# An antibody Fv against an actinomycete response regulator

An arginine near the target's C-terminus stands out on a helical surface otherwise rich in leucine, valine and alanine. The target is a response regulator transcription factor from Actinomycetes, possibly a single domain of it, and the binder is an antibody Fv.

Target sequence: MEHLDSGGGLGLSTRDLAVLGMLASGADIAQIASALNYSGRTIKNIIHGITNTLGVNNRTQAVAYVVRAGLL

Starting design: VH: QVHLQQSGAELLRPGTSVKMSCKASGYTSTVYLMGWTKQRPGHGLEWIGDILPNNGYINYNEKFKGKATLTADKSSSTAYMQFSSLTSEDSAIYYCARTEVDFVRGGKKAYWGQGTSVTVSS VL: DIILTQDELSNPVTSGESVSISCRSSKSLLTRIGYNLLNWFLQRPGQSPQLLIYLASKRASGVSDRFSGSGSGTDFTLEISRVKAEDVGVYYCQQVRELPLTFGGGTKLEIK

The two are predicted to dock like this:
């Protein structure tokens, strides 16, 4: 299991940022799951966690949010 | 370094439409937003909207819905903004701006075009 | 819409002095994840805007360390140390906390 080196309870983890980067590049859930060696269900759960953390409604809004804000 | 080249100045009549372009060149990131901003003397800067070209996700300022149409052509690295039903209040300088985020190294970069001057004569 | 208010500088600034530019927001720009979603831009005469500061306090790539941003919630400050002629222009704050994105009215910096 890959160690997550996140900045704490209020931020996005390294895993979350990897998922967001692939979404922003146009990858679908199956492609992300394959690239990160997770199931599609696990990727959906990660995306749901990201959207809840950012307070947005979907993964497209999450990508736009992070890019506009420069949260990296 | 990314460079944004905007299309040339436009002199237009009321009631017509205009489509302006913003072409990116140079070394570029794959993750970016292309935004558009209006500047008139005495009115500061107004955000019109932005587009996430990889998936076509678009957000408009409500003030410009129905007025502005944003599109992008990924193959030519060009973003477009079309204004319809022009009035004298549309006379302004219009900037495109590209916001990039590096998901690997971190950091935010912003690039702005030189502006397209639009004059709507009555 | 979130309204950003910037005060005017009362006098031109002497080269080499420090100056503070304020931006006040009608709504908190602090997010649930602990970041303040405010940008600062400089527009030099005849030029396009240039990003100076994002997340209220982080300098954009290539921006001089003479620029620093501070503040949280509704009150924000851009400080410019050792002001130079190249700093002349209009400074805008911008919020990216919610749509529509909005700018302050601008603060003009002049050097005497």
């Amino acid at each position: 299991m890959e160690h997550l080196d996140s900045g704490g309870g209020l931020g996005l983890s390294t895993r979350d940022l990897a998922v967001l980067g692939m979404l922003a590049s146009g990858a679908d859930i199956a492609q992300i799951a394959s690239a990160l060696n997770y199931s599609g269900r696990t990727i959906k759960n990660i995306i749901h966690g990201i959207t809840n953390t950012l307070g947005v409604n979907n993964r497209t809004q999450a990508v736009a949010y992070v890019v506009r804000a420069g949260l990296l | 370094q990314v460079h944004l080249q905007q299309s040339g100045a436009e002199l237009l009549r009321p009631g017509t439409s205009v489509k302006m372009s913003c072409k990116a060149s140079g070394y570029t990131s794959t993750v970016y937003l292309m935004g558009w901003t209006k500047q008139r003397p005495g009115h500061g800067l107004e955000w019109i909207g932005d587009i996430l070209p990889n998936n076509g996700y678009i957000n408009y300022n409500e003030k410009f819905k129905g007025k502005a149409t944003l599109t992008a052509d990924k193959s030519s690295s060009t973003a477009y903004m079309q204004f319809s039903s022009l009035t004298s209040e549309d006379s302004a300088i219009y900037y495109c701006a590209r916001t990039e985020v590096d998901f690997v190294r971190g950091g935010k970069k912003a690039y702005w075009g030189q502006g397209t001057s639009v004059t709507v004569s009555s | 819409d979130i309204i950003l208010t910037q005060d005017e500088l009362s006098n031109p600034v002497t080269s080499g002095e420090s100056v503070s530019i304020s931006c006040r927001s009608s709504k908190s720009l602090l997010t649930r994840i602990g970041y303040n979603l405010l940008n600062w831009f400089l527009q030099r005469p005849g030029q396009s805007p240039q990003l100076l500061i994002y997340l209220a306090s982080k300098r954009a790539s290539g921006v001089s360390d003479r620029f620093s941003g501070s503040g949280s919630g509704t009150d924000f400050t851009l400080e410019i140390s050792r002001v130079k002629a190249e700093d002349v222009g209009v400074y805008y704050c911008q919020q990216v906390r919610e749509l529509p994105l909005t700018f302050g009215g601008g603060t003009k910096l002049e050097i005497k």

Numbering is sequential along each chain. Antibody residues are marked VH or VL, and unmarked residues belong to the target. All structures and binding effects here are model predictions, and experiments might show something different.

At the start, the arginine, Arg68, forms a salt bridge with VH Asp50 and lies against VH Leu33, VL Val96 and VL Leu101. Each step mutates the working design, the best so far, and is compared with it.

## VH D102G and VL R32V

VH D102G with VL R32V gives a large predicted loss, and the variant has no reliable pose. VH Asp102 in CDR-H3 only grazes Leu72, whereas VL Arg32 in CDR-L1 hydrogen-bonds to the Asn52 backbone and rests on Thr53. Valine cannot make that side-chain bond, and glycine may loosen CDR-H3. Either could be responsible.

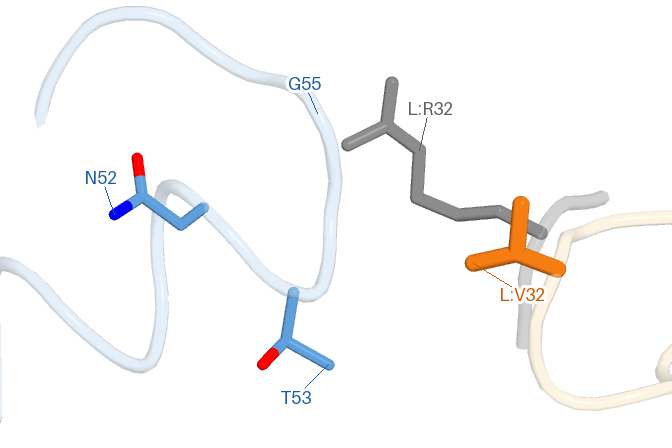
VL R32V near Asn52, Thr53 and Gly55, with the old side chain gray, the new one orange and target residues blue. Only one of the repeated predictions is pictured each time, with dashes for its possible hydrogen bonds; the text follows the consensus of the predictions, so the two can differ.

## VH F103W and VL L99N

With VH F103W and VL L99N, the Fv is expected to be a weaker binder. VH Phe103 in CDR-H3 covers Leu20, Gly21 and Leu72, but tryptophan keeps only Leu72, and the pose shifts. VL position 99 in CDR-L3 skims Arg68 before and after. The larger ring may fit poorly, though the mutations are not separated.

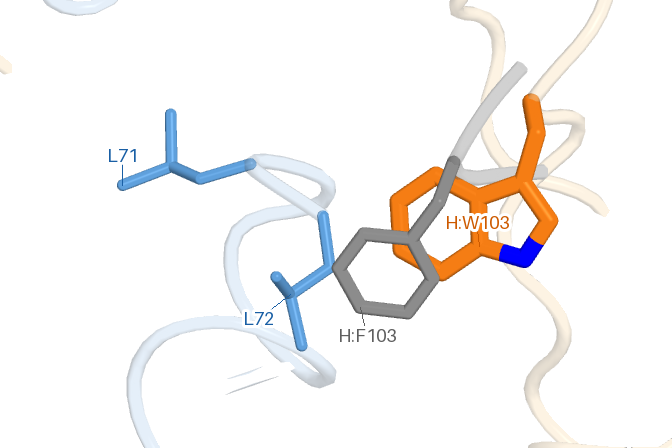
VH F103W beside Leu71 and Leu72.

## VH L33H and VH T99S

Combining VH L33H and VH T99S brings a large predicted loss, with no dependable placement on the target. VH Leu33 in CDR-H1 contacts Val67 and Arg68, and VH Thr99 in CDR-H3 also meets Val67. A polar ring and a lost methyl group plausibly weaken the nonpolar cover over that valine.

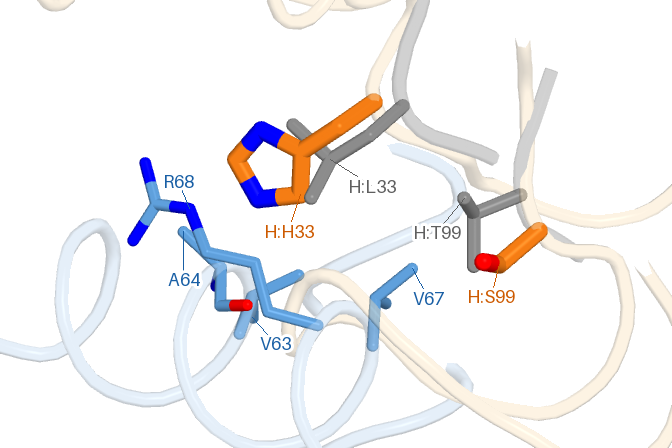
VH L33H and VH T99S near Val63, Ala64, Val67 and Arg68.

## VL L55F and VL L101F

The VL L55F and VL L101F variant is expected to be a much weaker binder, and its pose is uncertain. VL Leu55 in CDR-L2 sits against Ala69 and Leu71, and VL Leu101 in CDR-L3 against Arg68. Phenylalanine remains hydrophobic, so bulk or shape is the likelier problem at one or both sites.

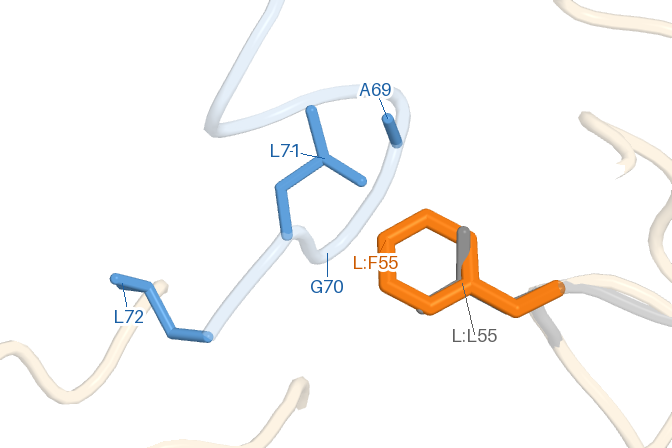
VL L55F near Ala69, Gly70, Leu71 and Leu72.

## VH G107V and VL T31S

VH G107V with VL T31S yields a predicted gain. VH position 107 in CDR-H3 loses its faint contact with Leu72, while VL position 31 in CDR-L1 still just brushes Tyr65. Elsewhere, VH Asn55 gains a hydrogen bond to Thr60 and VL Arg32 settles against Gly55. The benefit may come indirectly through loop shape, and neither mutation can be credited alone. Both enter the working design.

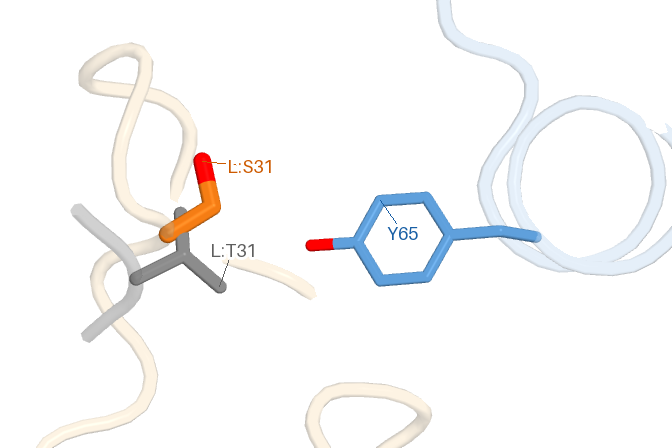
VL T31S beside Tyr65.

## VH V104G

For VH V104G, the result is a predicted loss. This CDR-H3 valine has no persistent target contact, and glycine only grazes Leu72. CDR-H2 contacts rearrange: VH Asn55 trades its bond to Thr60 for one to the Leu23 backbone, and VH Tyr57 leaves Gln61 for Val63. The valine may support the loop's conformation.

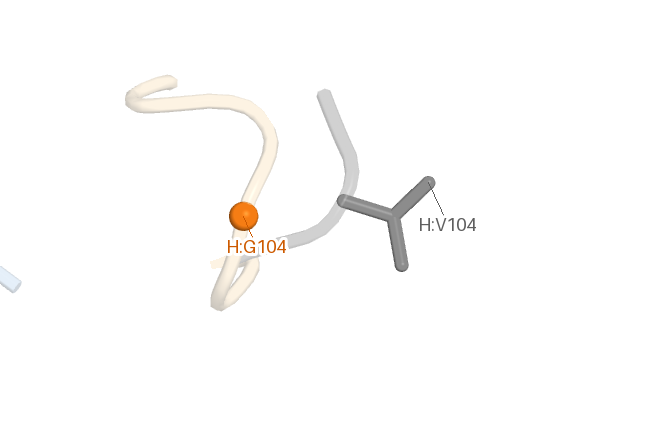
VH V104G, with no target residue close enough to be drawn.

## VL Y54L

VL Y54L is expected to make a far weaker binder. This framework tyrosine lies against Gly70, which leucine hardly reaches. The hydrogen bonds from VH Asn55 to Thr60 and VH Tyr57 to Gln61 also disappear. Glycine leaves its backbone exposed, and a flat ring probably covers it better than a shorter, branched side chain.

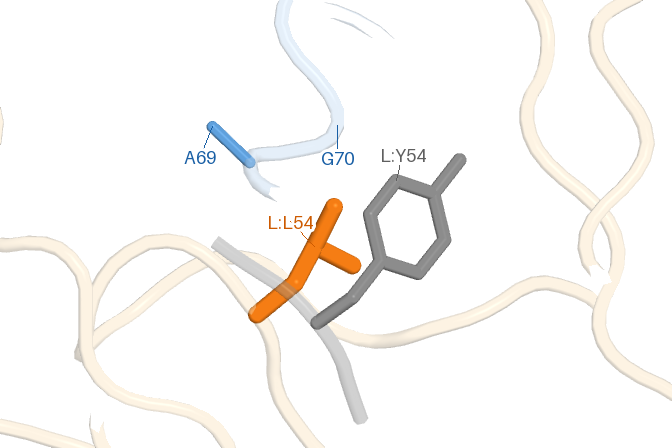
VL Y54L near Ala69 and Gly70.

## VH R105K

VH R105K leaves predicted binding about the same. Both side chains are positively charged, and neither makes lasting target contact from this CDR-H3 position. The bond from VH Tyr57 to Gln61 is lost with little apparent cost. The working design keeps arginine.

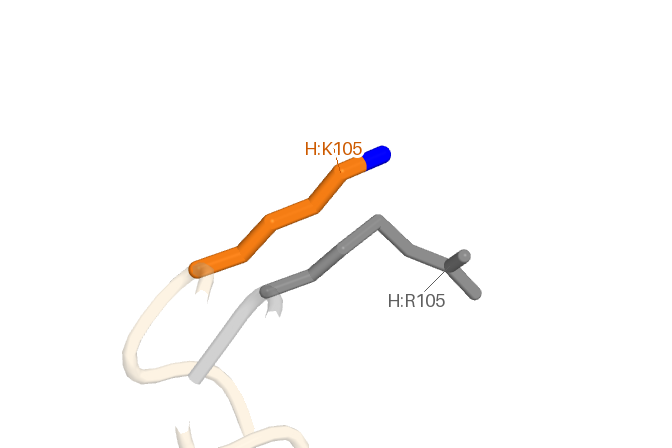
VH R105K, with no target residue near enough to show.

## VH T99I and VL Y35D

A predicted loss follows VH T99I with VL Y35D. Although larger than threonine, VH Ile99 makes less contact with Val67, and VH Leu33 loses Ala64 and Arg68. VL Asp35 in CDR-L1 still meets Leu71, but puts a charge where a ring met a hydrophobic side chain. Either mismatch could contribute.

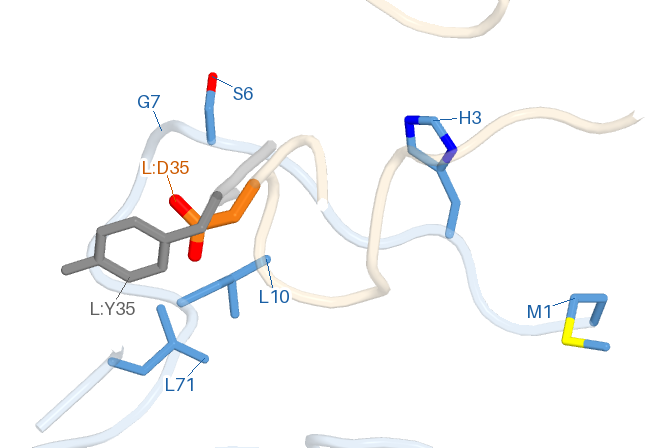
VL Y35D near Met1, His3, Ser6, Gly7, Leu10 and Leu71.

## VH K108E and VL K58Y

Together, VH K108E and VL K58Y produce a large predicted loss and no trustworthy pose. VH Lys108 in CDR-H3 hydrogen-bonds to the Arg68 backbone and touches Gly70, while VL Lys58 in CDR-L2 scarcely meets His3. Carbonyls at a helix's C-terminal end suit a positive donor, so glutamate is the likelier cause, though it is not tested alone.

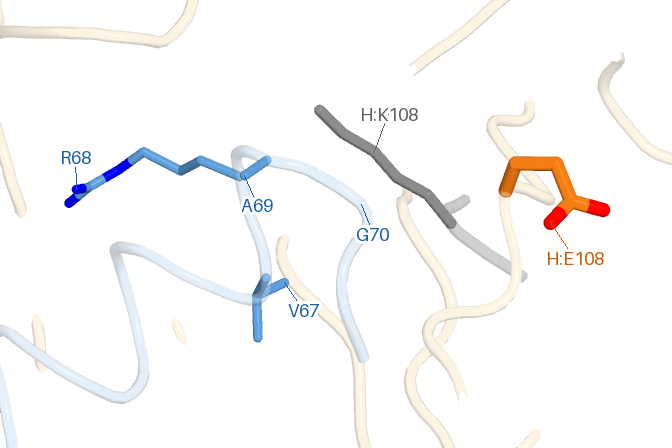
VH K108E near Val67, Arg68, Ala69 and Gly70.

## VH N55Y

VH N55Y makes essentially no difference to predicted binding. In CDR-H2, tyrosine replaces asparagine's bond to Thr60 with one to the Leu23 backbone and rests on Thr60 and Val63. Meanwhile, VL Leu37 and VL Val96 lose Ala69, and VH Tyr57 loses its bond to Gln61. These changes may cancel, and the working design stays as it is.

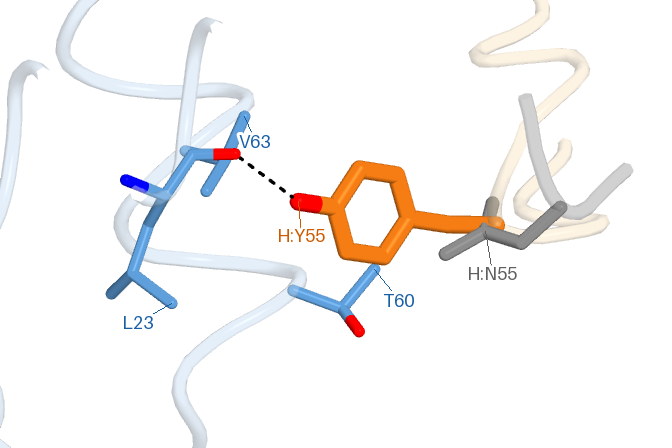
VH N55Y beside Leu23, Thr60 and Val63.

## VH V31Y

With VH V31Y, the Fv is expected to be a much weaker binder. Tyrosine touches the same Ala24 and Ser25 as this CDR-H1 valine, while VH Asn55 loses its bond to Thr60 and VL Val96 loses Ala69. The extra bulk finds no new partner and may disturb how the Fv sits.

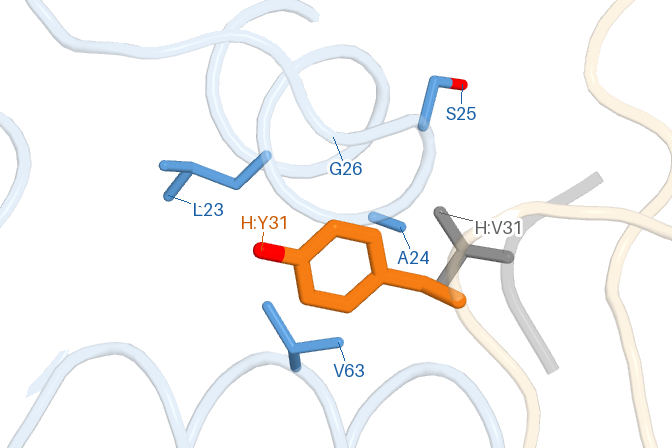
VH V31Y near Leu23, Ala24, Ser25, Gly26 and Val63.

## VH N55I

VH N55I delivers a predicted gain. Isoleucine gives up the hydrogen bond to Thr60 and nestles against Ala24, Thr60 and Val63. A few contacts elsewhere lapse, including VH Thr99 with Val67. Since tyrosine brings no net benefit here, this largely nonpolar patch seems to prefer a compact aliphatic side chain. The mutation joins the working design.

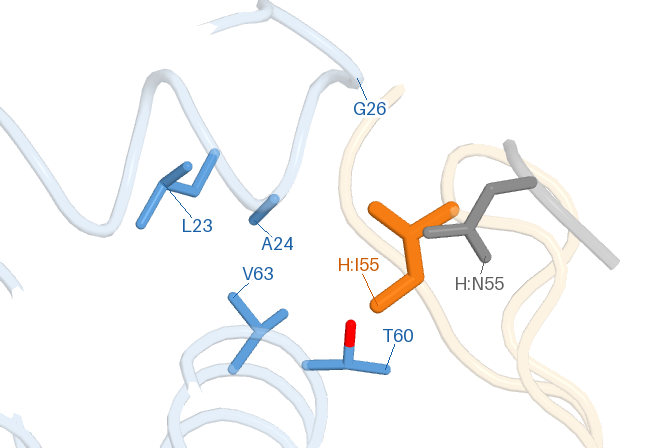
VH N55I near Leu23, Ala24, Gly26, Thr60 and Val63.

## VH V31M

The outcome of VH V31M is a predicted loss. Methionine contacts Ala24 just as valine does, and VL Ile33 loses Thr53. The contacts explain little, but together with the tyrosine result this suggests that the position suits a short side chain.

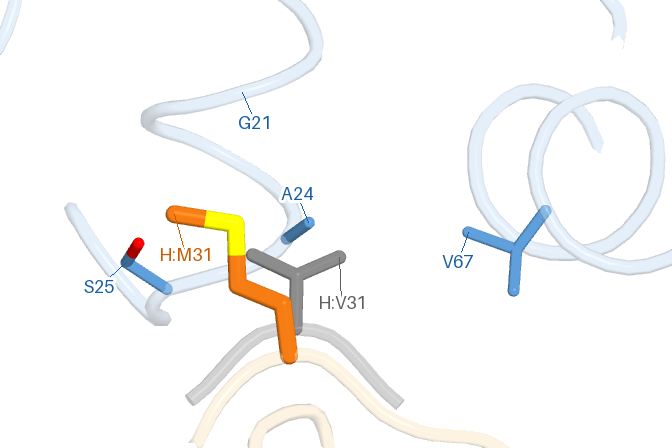
VH V31M near Gly21, Ala24, Ser25 and Val67.

## VL S31G and VL L101Q

Pairing VL S31G with VL L101Q is expected to give a weaker binder. VL position 31 stays marginal to Tyr65. VL Gln101 largely gives up leucine's contact with Arg68, and VL Val96 loses the arginine too, although VL Leu99 gains it. Poorer nonpolar cover of Arg68 may be the cause, but glycine's added flexibility could also matter.

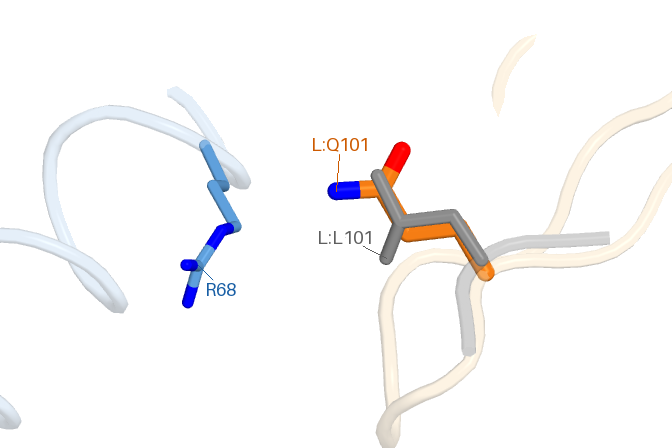
VL L101Q beside Arg68.

## The resulting design

The best design carries VH N55I, VH G107V and VL T31S. It has a confidently modelled interface and is expected to be a much stronger binder than the starting Fv.

Final sequence: VH: QVHLQQSGAELLRPGTSVKMSCKASGYTSTVYLMGWTKQRPGHGLEWIGDILPNIGYINYNEKFKGKATLTADKSSSTAYMQFSSLTSEDSAIYYCARTEVDFVRGVKKAYWGQGTSVTVSS VL: DIILTQDELSNPVTSGESVSISCRSSKSLLSRIGYNLLNWFLQRPGQSPQLLIYLASKRASGVSDRFSGSGSGTDFTLEISRVKAEDVGVYYCQQVRELPLTFGGGTKLEIK

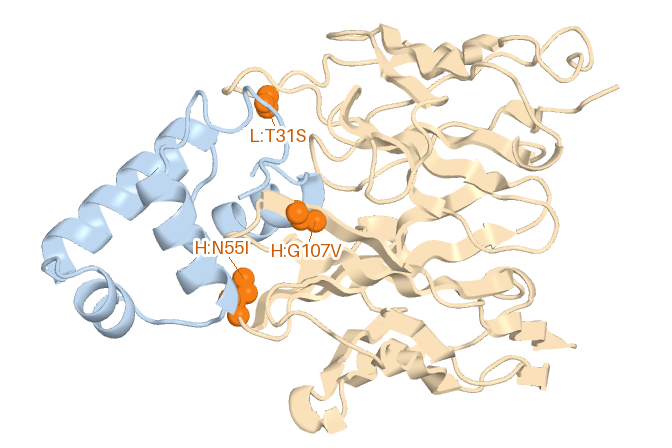
The final complex, with the target pale blue, the binder pale orange and side chains that differ from the start as orange spheres.

## What the target wants

The predictions favor keeping Arg68 surrounded, with VH Asp50 pairing with its charge, VH Lys108 bonding to its backbone, and VH Leu33, VL Val96 and VL Leu101 lining its side chain. Compact aliphatic residues suit the neighboring helical surface, notably VH Ile55 against Ala24, Thr60 and Val63, and VH Val31 against Ala24.

Aromatic rings are favored at particular places: VL Tyr54 over Gly70 and, on evidence from paired mutations, VH Phe103 across Leu20, Gly21 and Leu72 and VL Tyr35 against Leu71. At the edge, VL Arg32 supplies a long hydrogen-bond donor to the Asn52 backbone.

The predictions argue against enlarging VH position 31, replacing the ring at VL 54 with leucine, or putting glycine at VH 104, despite that position's minimal target contact. Less certainly, because these mutations come in pairs, they disfavor bulkier rings or polar replacements at the hydrophobic contacts, and a negative charge at VH 108.